The target is a CsbD family protein from Tissierellia bacterium.

Target sequence (residues cited without a prefix): MGDKVENKFDQAKGWMKEKWGWLTDDDFLEMEGKAEKIKAKVKDHYGDAKWEAEYDEFTREYPEYK

Starting antibody Fv (heavy chain H:, light chain L:, each numbered sequentially): VH: EVQLQESGPGLVKPGGSLSLSCAASGFTFSSYLMSWVRQTPERGLEWVAYITAKTGKTYAPSTVKGRFTVSRDNAKNTLYLQMNSLTSEDTAVYYCAALSWTGSVLLEYWGQGTLVTVSS VL: DIQMTQSPASLSASVGDRVTITCRASENIYNELAWYQQKPGKSPKLLVYNAKSLAEGVPSRFSGSGSGTDFSLTISSLQPEDFATYYCQHDYGDTWTFGSGTKLEIK

This is the structural model for those sequences.
């Protein structure tokens, strides 16, 4: 295709902004499109009680971040 | 059918200790976060402790931290609360609760509660 | 610690009334708030989680609203079975706090 392969993280940002409205622009920069950094933000916000369920919902939509 | 049944001695003297248990059935116990919540007419509901399903991490508020220890035995489907250095402020009905997030849906079950009285 | 200020402490209302109970957090808890109903002699029952989501089996006359620090539970047309004590609870992060409760009594 005449297009470059888009950053997969850019494709996921719309989902994250809608689902996780607590994320800031600085949070998205800090994530650097890496699964481990996305997990860290989700875990920090939701805590041990809830973070896995939230993250599992994300990876159902974007399996590349498992 | 889901059941949570609290049990333990109901009366203890100030300074004493007591252990509560909660027997669970009707769900996959090892996949649920387990929690203790207590209640008095004067103070209402107060979270006392929880223990996570996956890693077994425990959390408690400062009012009981160091005196109360929550634990679980997944082989026996049983949640425990060890309570030490009890005072009259610890007199309450104690509830066992189970929580699980499933696909962004919160599933929550409660026991019927057991009364603990700390009195001379 | 995040404090939850719940008001009113008690409320008298008639069947058919619309009632609103409020809860204010001392810090931003985003949408991490639940509402519970408790009848005398019974264990608490979850009504609302994540501020606005109705728990399974909860009648549609119940609704939650709010985000950040200010939250409300509304019953659009009060029924006889709704006379109970209501509690909010935040579950933001690893520590949790209940509000002091609102006793809803029949007028």
């Amino acid at each position: 295709m005449g297009d470059k392969v888009e950053n997969k993280f850019d494709q996921a940002k719309g989902w994250m902004k809608e689902k996780w409205g607590w994320l800031t622009d600085d949070d998205f920069l800090e994530m650097e499109g890496k699964a481990e950094k996305i997990k860290a933000k989700v875990k920090d916000h939701y805590g041990d009680a809830k973070w896995e369920a939230e993250y599992d919902e994300f990876t159902r939509e974007y399996p590349e971040y498992k | 059918e889901v059941q949570l049944q609290e049990s333990g001695p109901g009366l203890v003297k100030p300074g004493g200790s007591l252990s509560l248990s909660c027997a669970a059935s009707g769900f996959t116990f090892s996949s649920y976060l387990m929690s203790w919540v207590r209640q008095t007419p004067e103070r209402g509901l107060e979270w006392v402790a929880y223990i996570t399903a996956k890693t077994g991490k425990t959390y408690a508020p400062s009012t009981v931290k160091g005196r109360f220890t929550v634990s679980r035995d997944n082989a026996k489907n049983t949640l425990y609360l060890q309570m030490n250095s009890l005072t009259s402020e610890d007199t309450a009905v104690y509830y066992c609760a189970a929580l699980s997030w499933t696909g962004s849906v919160l599933l929550e079950y409660w026991g019927q509660g057991t009364l603990v009285t700390v009195s001379s | 610690d995040i404090q939850m200020t719940q008001s009113p402490a008690s409320l008298s209302a008639s069947v058919g009334d619309r009632v609103t109970i409020t809860c204010r957090a001392s810090e931003n808890i985003y949408n991490e708030l639940a509402w519970y109903q408790q009848k005398p002699g019974k264990s608490p029952k979850l009504l609302v989680y994540n501020a606005k989501s109705l728990a399974e089996g909860v009648p549609s006359r119940f609704s939650g609203s709010g985000s950040g620090t200010d939250f409300s539970l509304t019953i659009s047309s009060l029924q006889p079975e709704d006379f109970a004590t209501y509690y909010c609870q935040h579950d933001y992060g690893d520590t949790w706090t209940f509000g002091s409760g609102t006793k809803l009594e029949i007028k």

All structures and changes in binding described here are computed predictions, not measurements.

## Variant 1

The substitution H:p.Ser104Asn alters a CDR-H3 serine that hydrogen-bonds to the target's Lys19 and Glu57. The variant comes out behind in the prediction and is not kept. The model finds no reliable pose, perhaps because the longer amide does not fit where the small hydroxyl did.

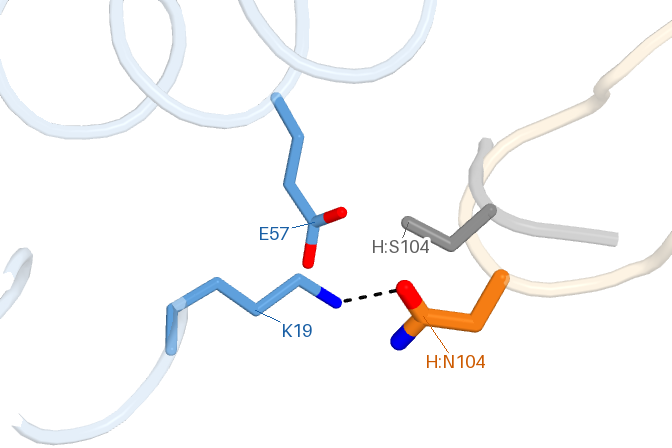
H:p.Ser104Asn near Lys19 and Glu57, with the old side chain gray, the new one orange and target residues blue. Dashes in these pictures mark polar contacts in a single prediction; the description keeps to bonds found in a majority of the models.

## Variant 2

In CDR-L3, L:p.Asp94Asn replaces an aspartate that hydrogen-bonds to the backbone of Asp48 and lies near its negative charge. By the model, this variant is more likely to bind, and it becomes the parent. Asparagine keeps the bond and presumably relieves the repulsion. The gain comes despite the loss of two hydrogen bonds, from H:Ser104 to Glu57 and from the L:Asp91 backbone to Lys50.

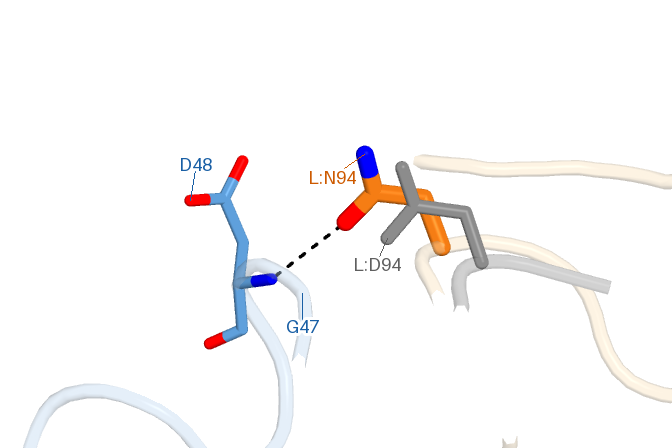
L:p.Asp94Asn beside Gly47 and Asp48.

## Variant 3

H:p.Tyr50Pro removes a CDR-H2 ring that rests against Ala49. The prediction puts the variant far behind, with no dependable pose. Proline probably cannot cover the alanine as the ring does, and may also distort the backbone.

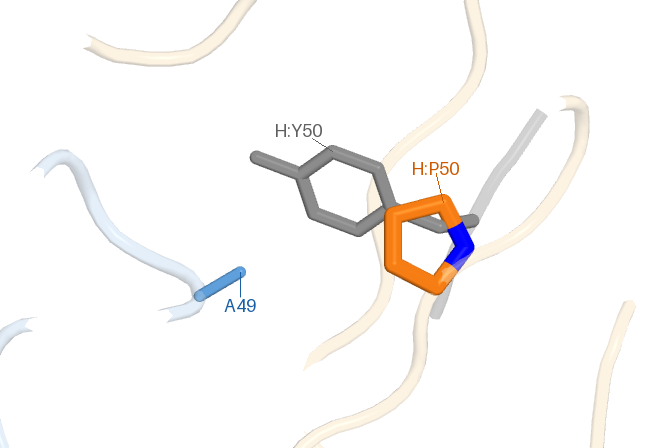
H:p.Tyr50Pro beside Ala49.

## Variant 4

L:p.Tyr30Val changes the CDR-L1 tyrosine that packs against Trp22 and His45. Binding becomes much less likely, by the model, which cannot place the complex with confidence. Valine is hydrophobic but probably too short to span the two target rings.

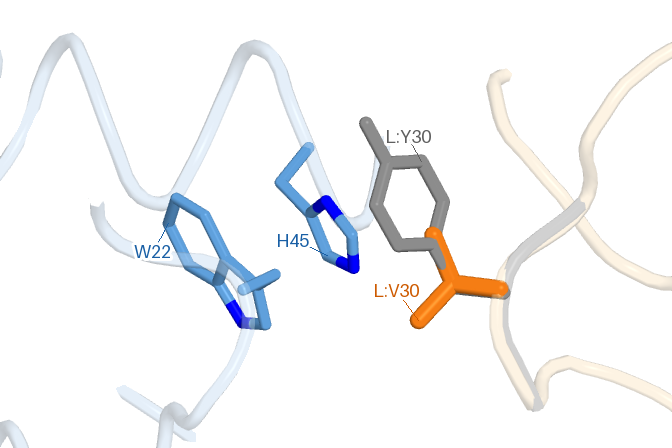
L:p.Tyr30Val near Trp22 and His45.

## Variant 5

L:p.Tyr30Ser puts a small polar residue in place of the same tyrosine, the partner of Trp22 and His45. This variant also falls far behind in the prediction and lacks a convincing pose. Since neither a small hydrophobe nor a hydroxyl suffices, the broad aromatic face seems to be what matters.

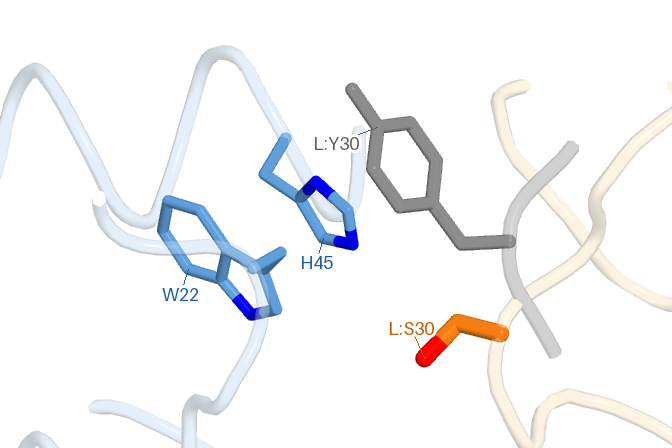
L:p.Tyr30Ser near Trp22 and His45.

## Variant 6

H:p.Thr52Pro replaces a CDR-H2 threonine lying against Asp48. The model rates the variant less likely to bind, so the parent stands. Proline still touches Asp48, and the contacts do not explain the decline.

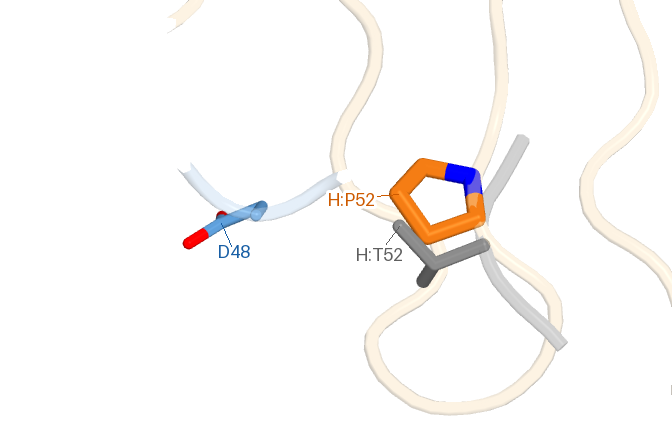
H:p.Thr52Pro beside Asp48.

## Variant 7

L:p.Gly93Tyr adds a side chain to a CDR-L3 glycine that only grazes His45, Tyr46 and Gly47. The variant comes out ahead in the prediction and is the new parent. The tyrosine settles against Gly47, as does neighboring L:Asn94, and the L:Asp91 backbone regains its bond to Lys50. A target glycine leaves the backbone exposed, which likely suits a flat ring.

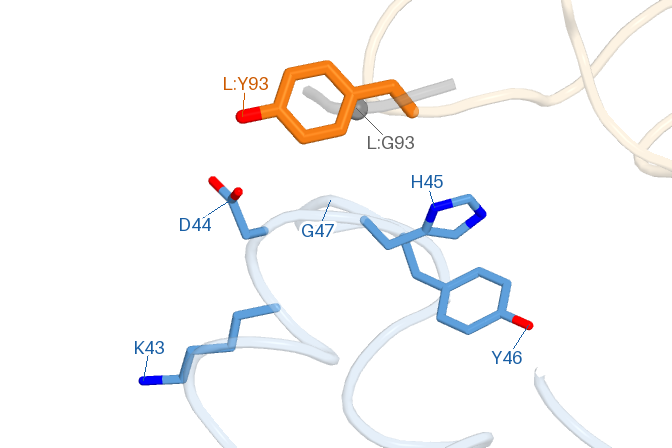
L:p.Gly93Tyr along the target stretch from Lys43 to Gly47.

## Variant 8

In CDR-H2, H:p.Tyr59Gln exchanges a tyrosine that both packs against Asp48 and hydrogen-bonds to it. Predicted binding is more likely, and the substitution is carried forward.

Glutamine keeps the hydrogen bond without the packing. The salt bridge from H:Lys57 to Asp48 and the contact of L:Asn94 with Gly47 disappear, but CDR-H3 engages further: H:Trp101 packs on Ala53 and hydrogen-bonds to Glu54, while the H:Thr102 backbone bonds to Arg60. The slimmer side chain may let the target settle closer to that loop.

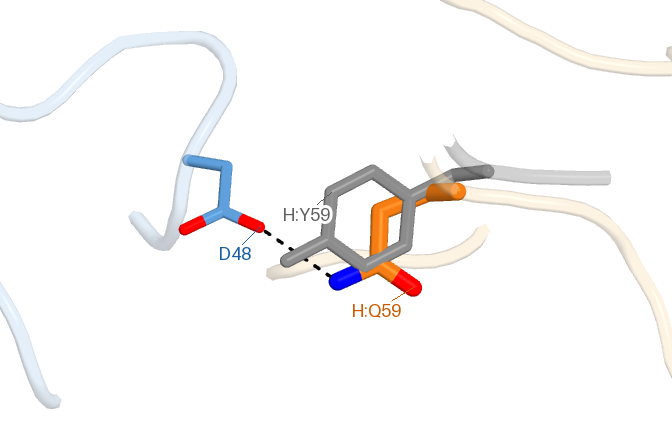
H:p.Tyr59Gln beside Asp48.

## Variant 9

H:p.Thr102Leu changes the CDR-H3 residue whose backbone bonds to Arg60. In the prediction, the variant trails the parent by a wide margin. Leucine makes no lasting target contact, and two neighboring hydrogen bonds go, from H:Trp101 to Glu54 and from the H:Gly103 backbone to Lys19. A new contact between L:Trp96 and Ala49 does not compensate. The whole loop appears to shift.

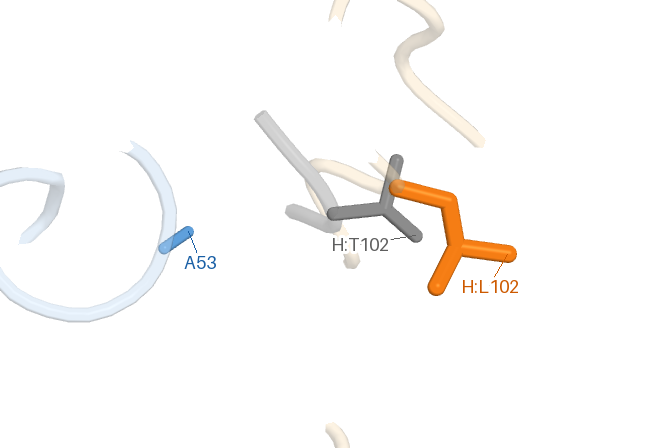
H:p.Thr102Leu near Ala53.

## Variant 10

H:p.Thr102Val keeps the branched shape of the threonine that bonds to Arg60 but removes its hydroxyl. The variant is less likely to bind, by the model, though the drop is smaller than with leucine. The same contacts are lost and gained. Because valine nearly matches threonine in size, the hydroxyl may help position the loop's backbone.

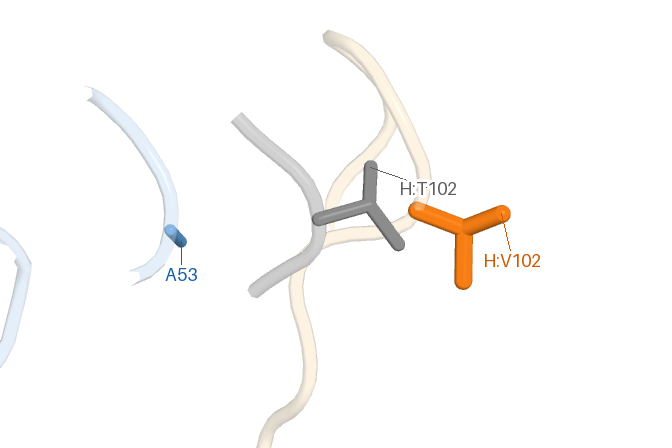
H:p.Thr102Val near Ala53.

## Variant 11

L:p.Asn94His puts a ring in place of the amide that bonds to the Asp48 backbone. The variant lands far behind in the prediction. Histidine keeps that bond and packs against Gly47 and Asp48, and L:Trp96 reaches Ala49. However, H:Trp101, H:Thr102 and H:Gly103 all lose their hydrogen bonds to the target. The extra bulk plausibly tilts it away from CDR-H3.

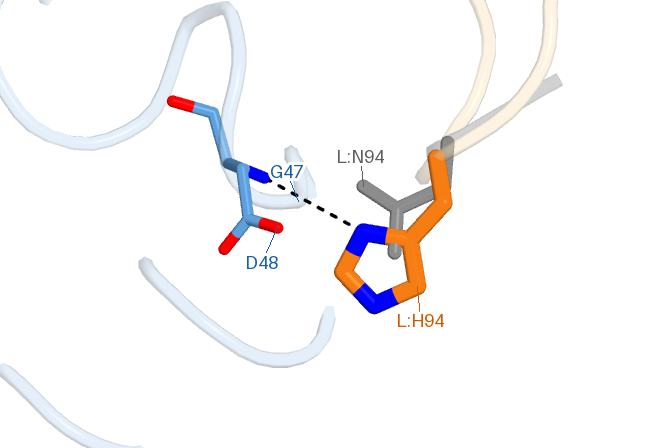
L:p.Asn94His beside Gly47 and Asp48.

## Variant 12

L:p.Asn94Ile swaps the same hydrogen-bonding partner of Asp48 for a branched hydrophobe. By the model, binding is much less likely, and no trustworthy pose emerges. Isoleucine's side chain cannot hydrogen-bond, which probably makes it a poor match for exposed backbone.

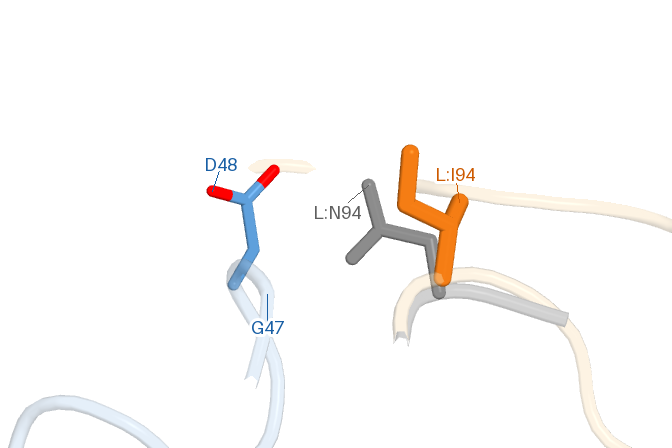
L:p.Asn94Ile beside Gly47 and Asp48.

## Variant 13

L:p.Tyr93Leu replaces a ring that, in the current parent, lies against both Asp44 and Gly47. The prediction leaves this variant well behind and gives no reliable pose. Hydrophobic bulk alone seems insufficient here, where tyrosine offers a flatter face and longer reach.

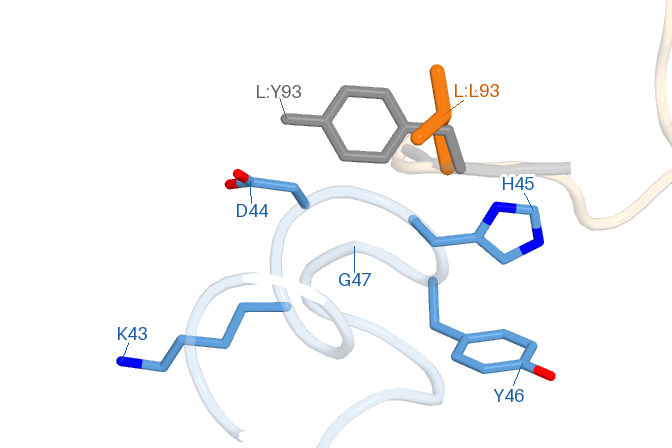
L:p.Tyr93Leu along the target stretch from Lys43 to Gly47.

## Variant 14

H:p.Thr102Lys brings a long, positive side chain to the position whose backbone bonds to Arg60. The variant comes out behind in the prediction. Lysine finds no stable partner despite the acidic residues on this helix. Again the bonds to Glu54 and Lys19 go, and L:Trp96 meets Ala49. Such different replacements giving the same pattern suggests that losing threonine is the main problem.

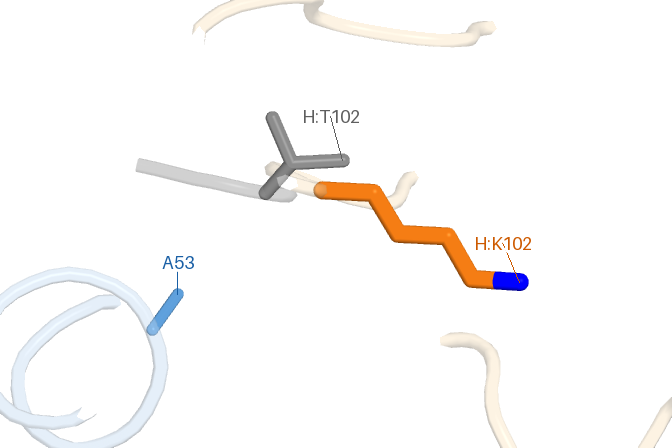
H:p.Thr102Lys near Ala53.

## Variant 15

L:p.Asn94Asp restores the starting aspartate in place of the asparagine bonded to the Asp48 backbone. The model finds binding much less likely. This time aspartate holds no steady contact, and the bonds from H:Gln59 to Asp48, H:Trp101 to Glu54 and H:Thr102 to Arg60 vanish. As the two side chains are nearly the same shape, repulsion from Asp48 is the likely cause.

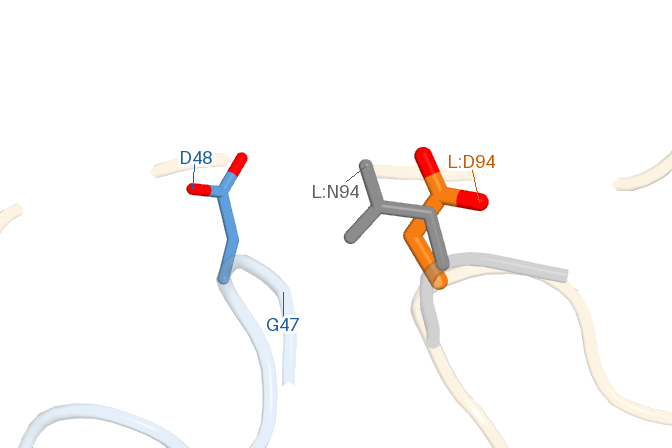
L:p.Asn94Asp beside Gly47 and Asp48.

## Variant 16

L:p.Asn94Ser offers the Asp48 backbone a short hydroxyl instead of the amide it bonds to. This variant finishes far behind in the prediction. Serine makes no persistent contact, and H:Gln59 also lets go of Asp48. Being neutral and polar is apparently not enough without asparagine's reach.

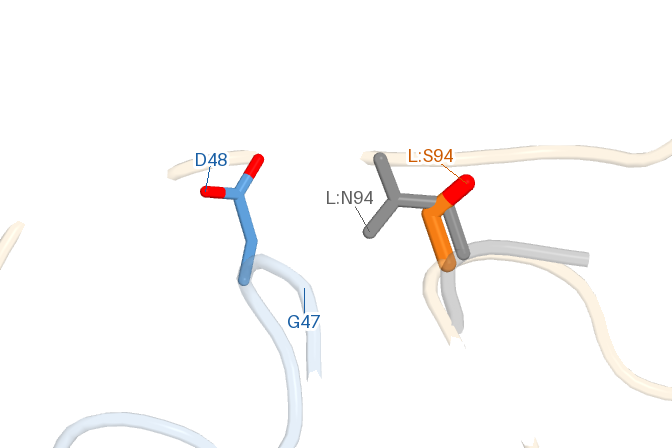
L:p.Asn94Ser beside Gly47 and Asp48.

## Variant 17

H:p.Gly103His adds a ring to the CDR-H3 glycine whose backbone bonds to Lys19. The variant is much less likely to bind, by the model. Histidine packs against Glu57, but the Lys19 bond is lost, along with those from H:Trp101 to Glu54 and H:Thr102 to Arg60. Glycine's small size or backbone freedom probably allows the loop's close approach.

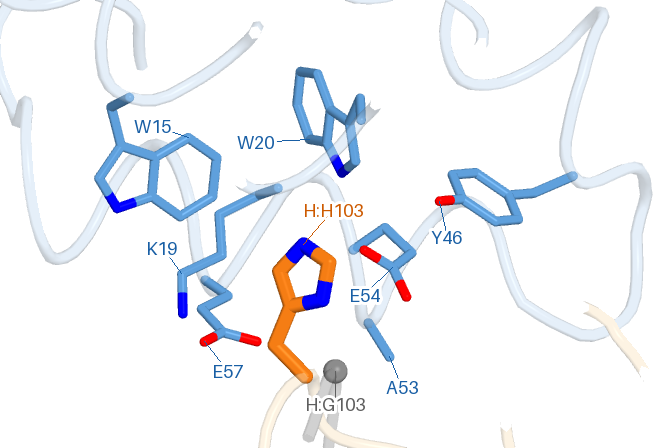
H:p.Gly103His among target residues including Lys19, Ala53, Glu54 and Glu57.

## Variant 18

H:p.Tyr50Ile puts an aliphatic side chain in place of the ring covering Ala49. The prediction ranks it far behind, without a credible pose. Isoleucine lacks proline's backbone constraint yet also fares badly, which points to the missing tyrosine as the shared cause.

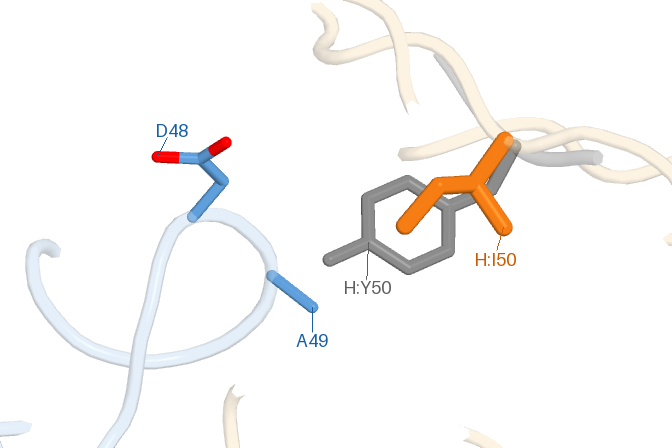
H:p.Tyr50Ile, laid onto the parent's pose, near Asp48 and Ala49.

## What the predictions favor

The best design is variant 8, which carries H:p.Tyr59Gln/L:p.Gly93Tyr/L:p.Asp94Asn. It comes out far ahead of the starting antibody in the prediction, with a confidently modelled interface.

Final sequence: VH: EVQLQESGPGLVKPGGSLSLSCAASGFTFSSYLMSWVRQTPERGLEWVAYITAKTGKTQAPSTVKGRFTVSRDNAKNTLYLQMNSLTSEDTAVYYCAALSWTGSVLLEYWGQGTLVTVSS VL: DIQMTQSPASLSASVGDRVTITCRASENIYNELAWYQQKPGKSPKLLVYNAKSLAEGVPSRFSGSGSGTDFSLTISSLQPEDFATYYCQHDYYNTWTFGSGTKLEIK

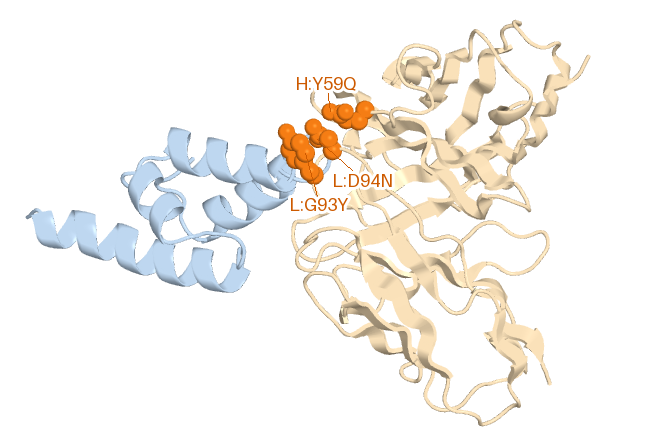
The final complex, with the target pale blue, the binder pale orange and the side chains that differ from the start as orange spheres.

The modelled interface centers on the target's Gly47 to Lys50 loop and its flanking helices. Around Asp48, the predictions favor neutral amides: L:Asn94 for its backbone and H:Gln59 as a second hydrogen-bond partner, with H:Thr52 packed alongside. At L:94, negative charge, greater bulk, a hydrophobe and a shorter side chain are all disfavored.

Tyrosines are preferred at three sites: L:30 against Trp22 and His45, L:93 against Asp44 and Gly47, and H:50 over Ala49. Every nonaromatic replacement tried for them is predicted to be much worse. L:Glu32 and L:Asp91 form salt bridges with Lys50, and H:Lys54 forms one with Asp56, although no variant tests these pairs.

In CDR-H3, the predictions favor keeping H:Thr102, H:Gly103 and H:Ser104, which hydrogen-bond to Arg60, Lys19 and Glu57, respectively, while H:Trp101 lies against Lys50, Ala53 and Glu54. Larger or more hydrophobic residues at H:102 to H:104 are best avoided, as are prolines at H:50 and H:52, and any added local contact that costs this loop its hydrogen bonds.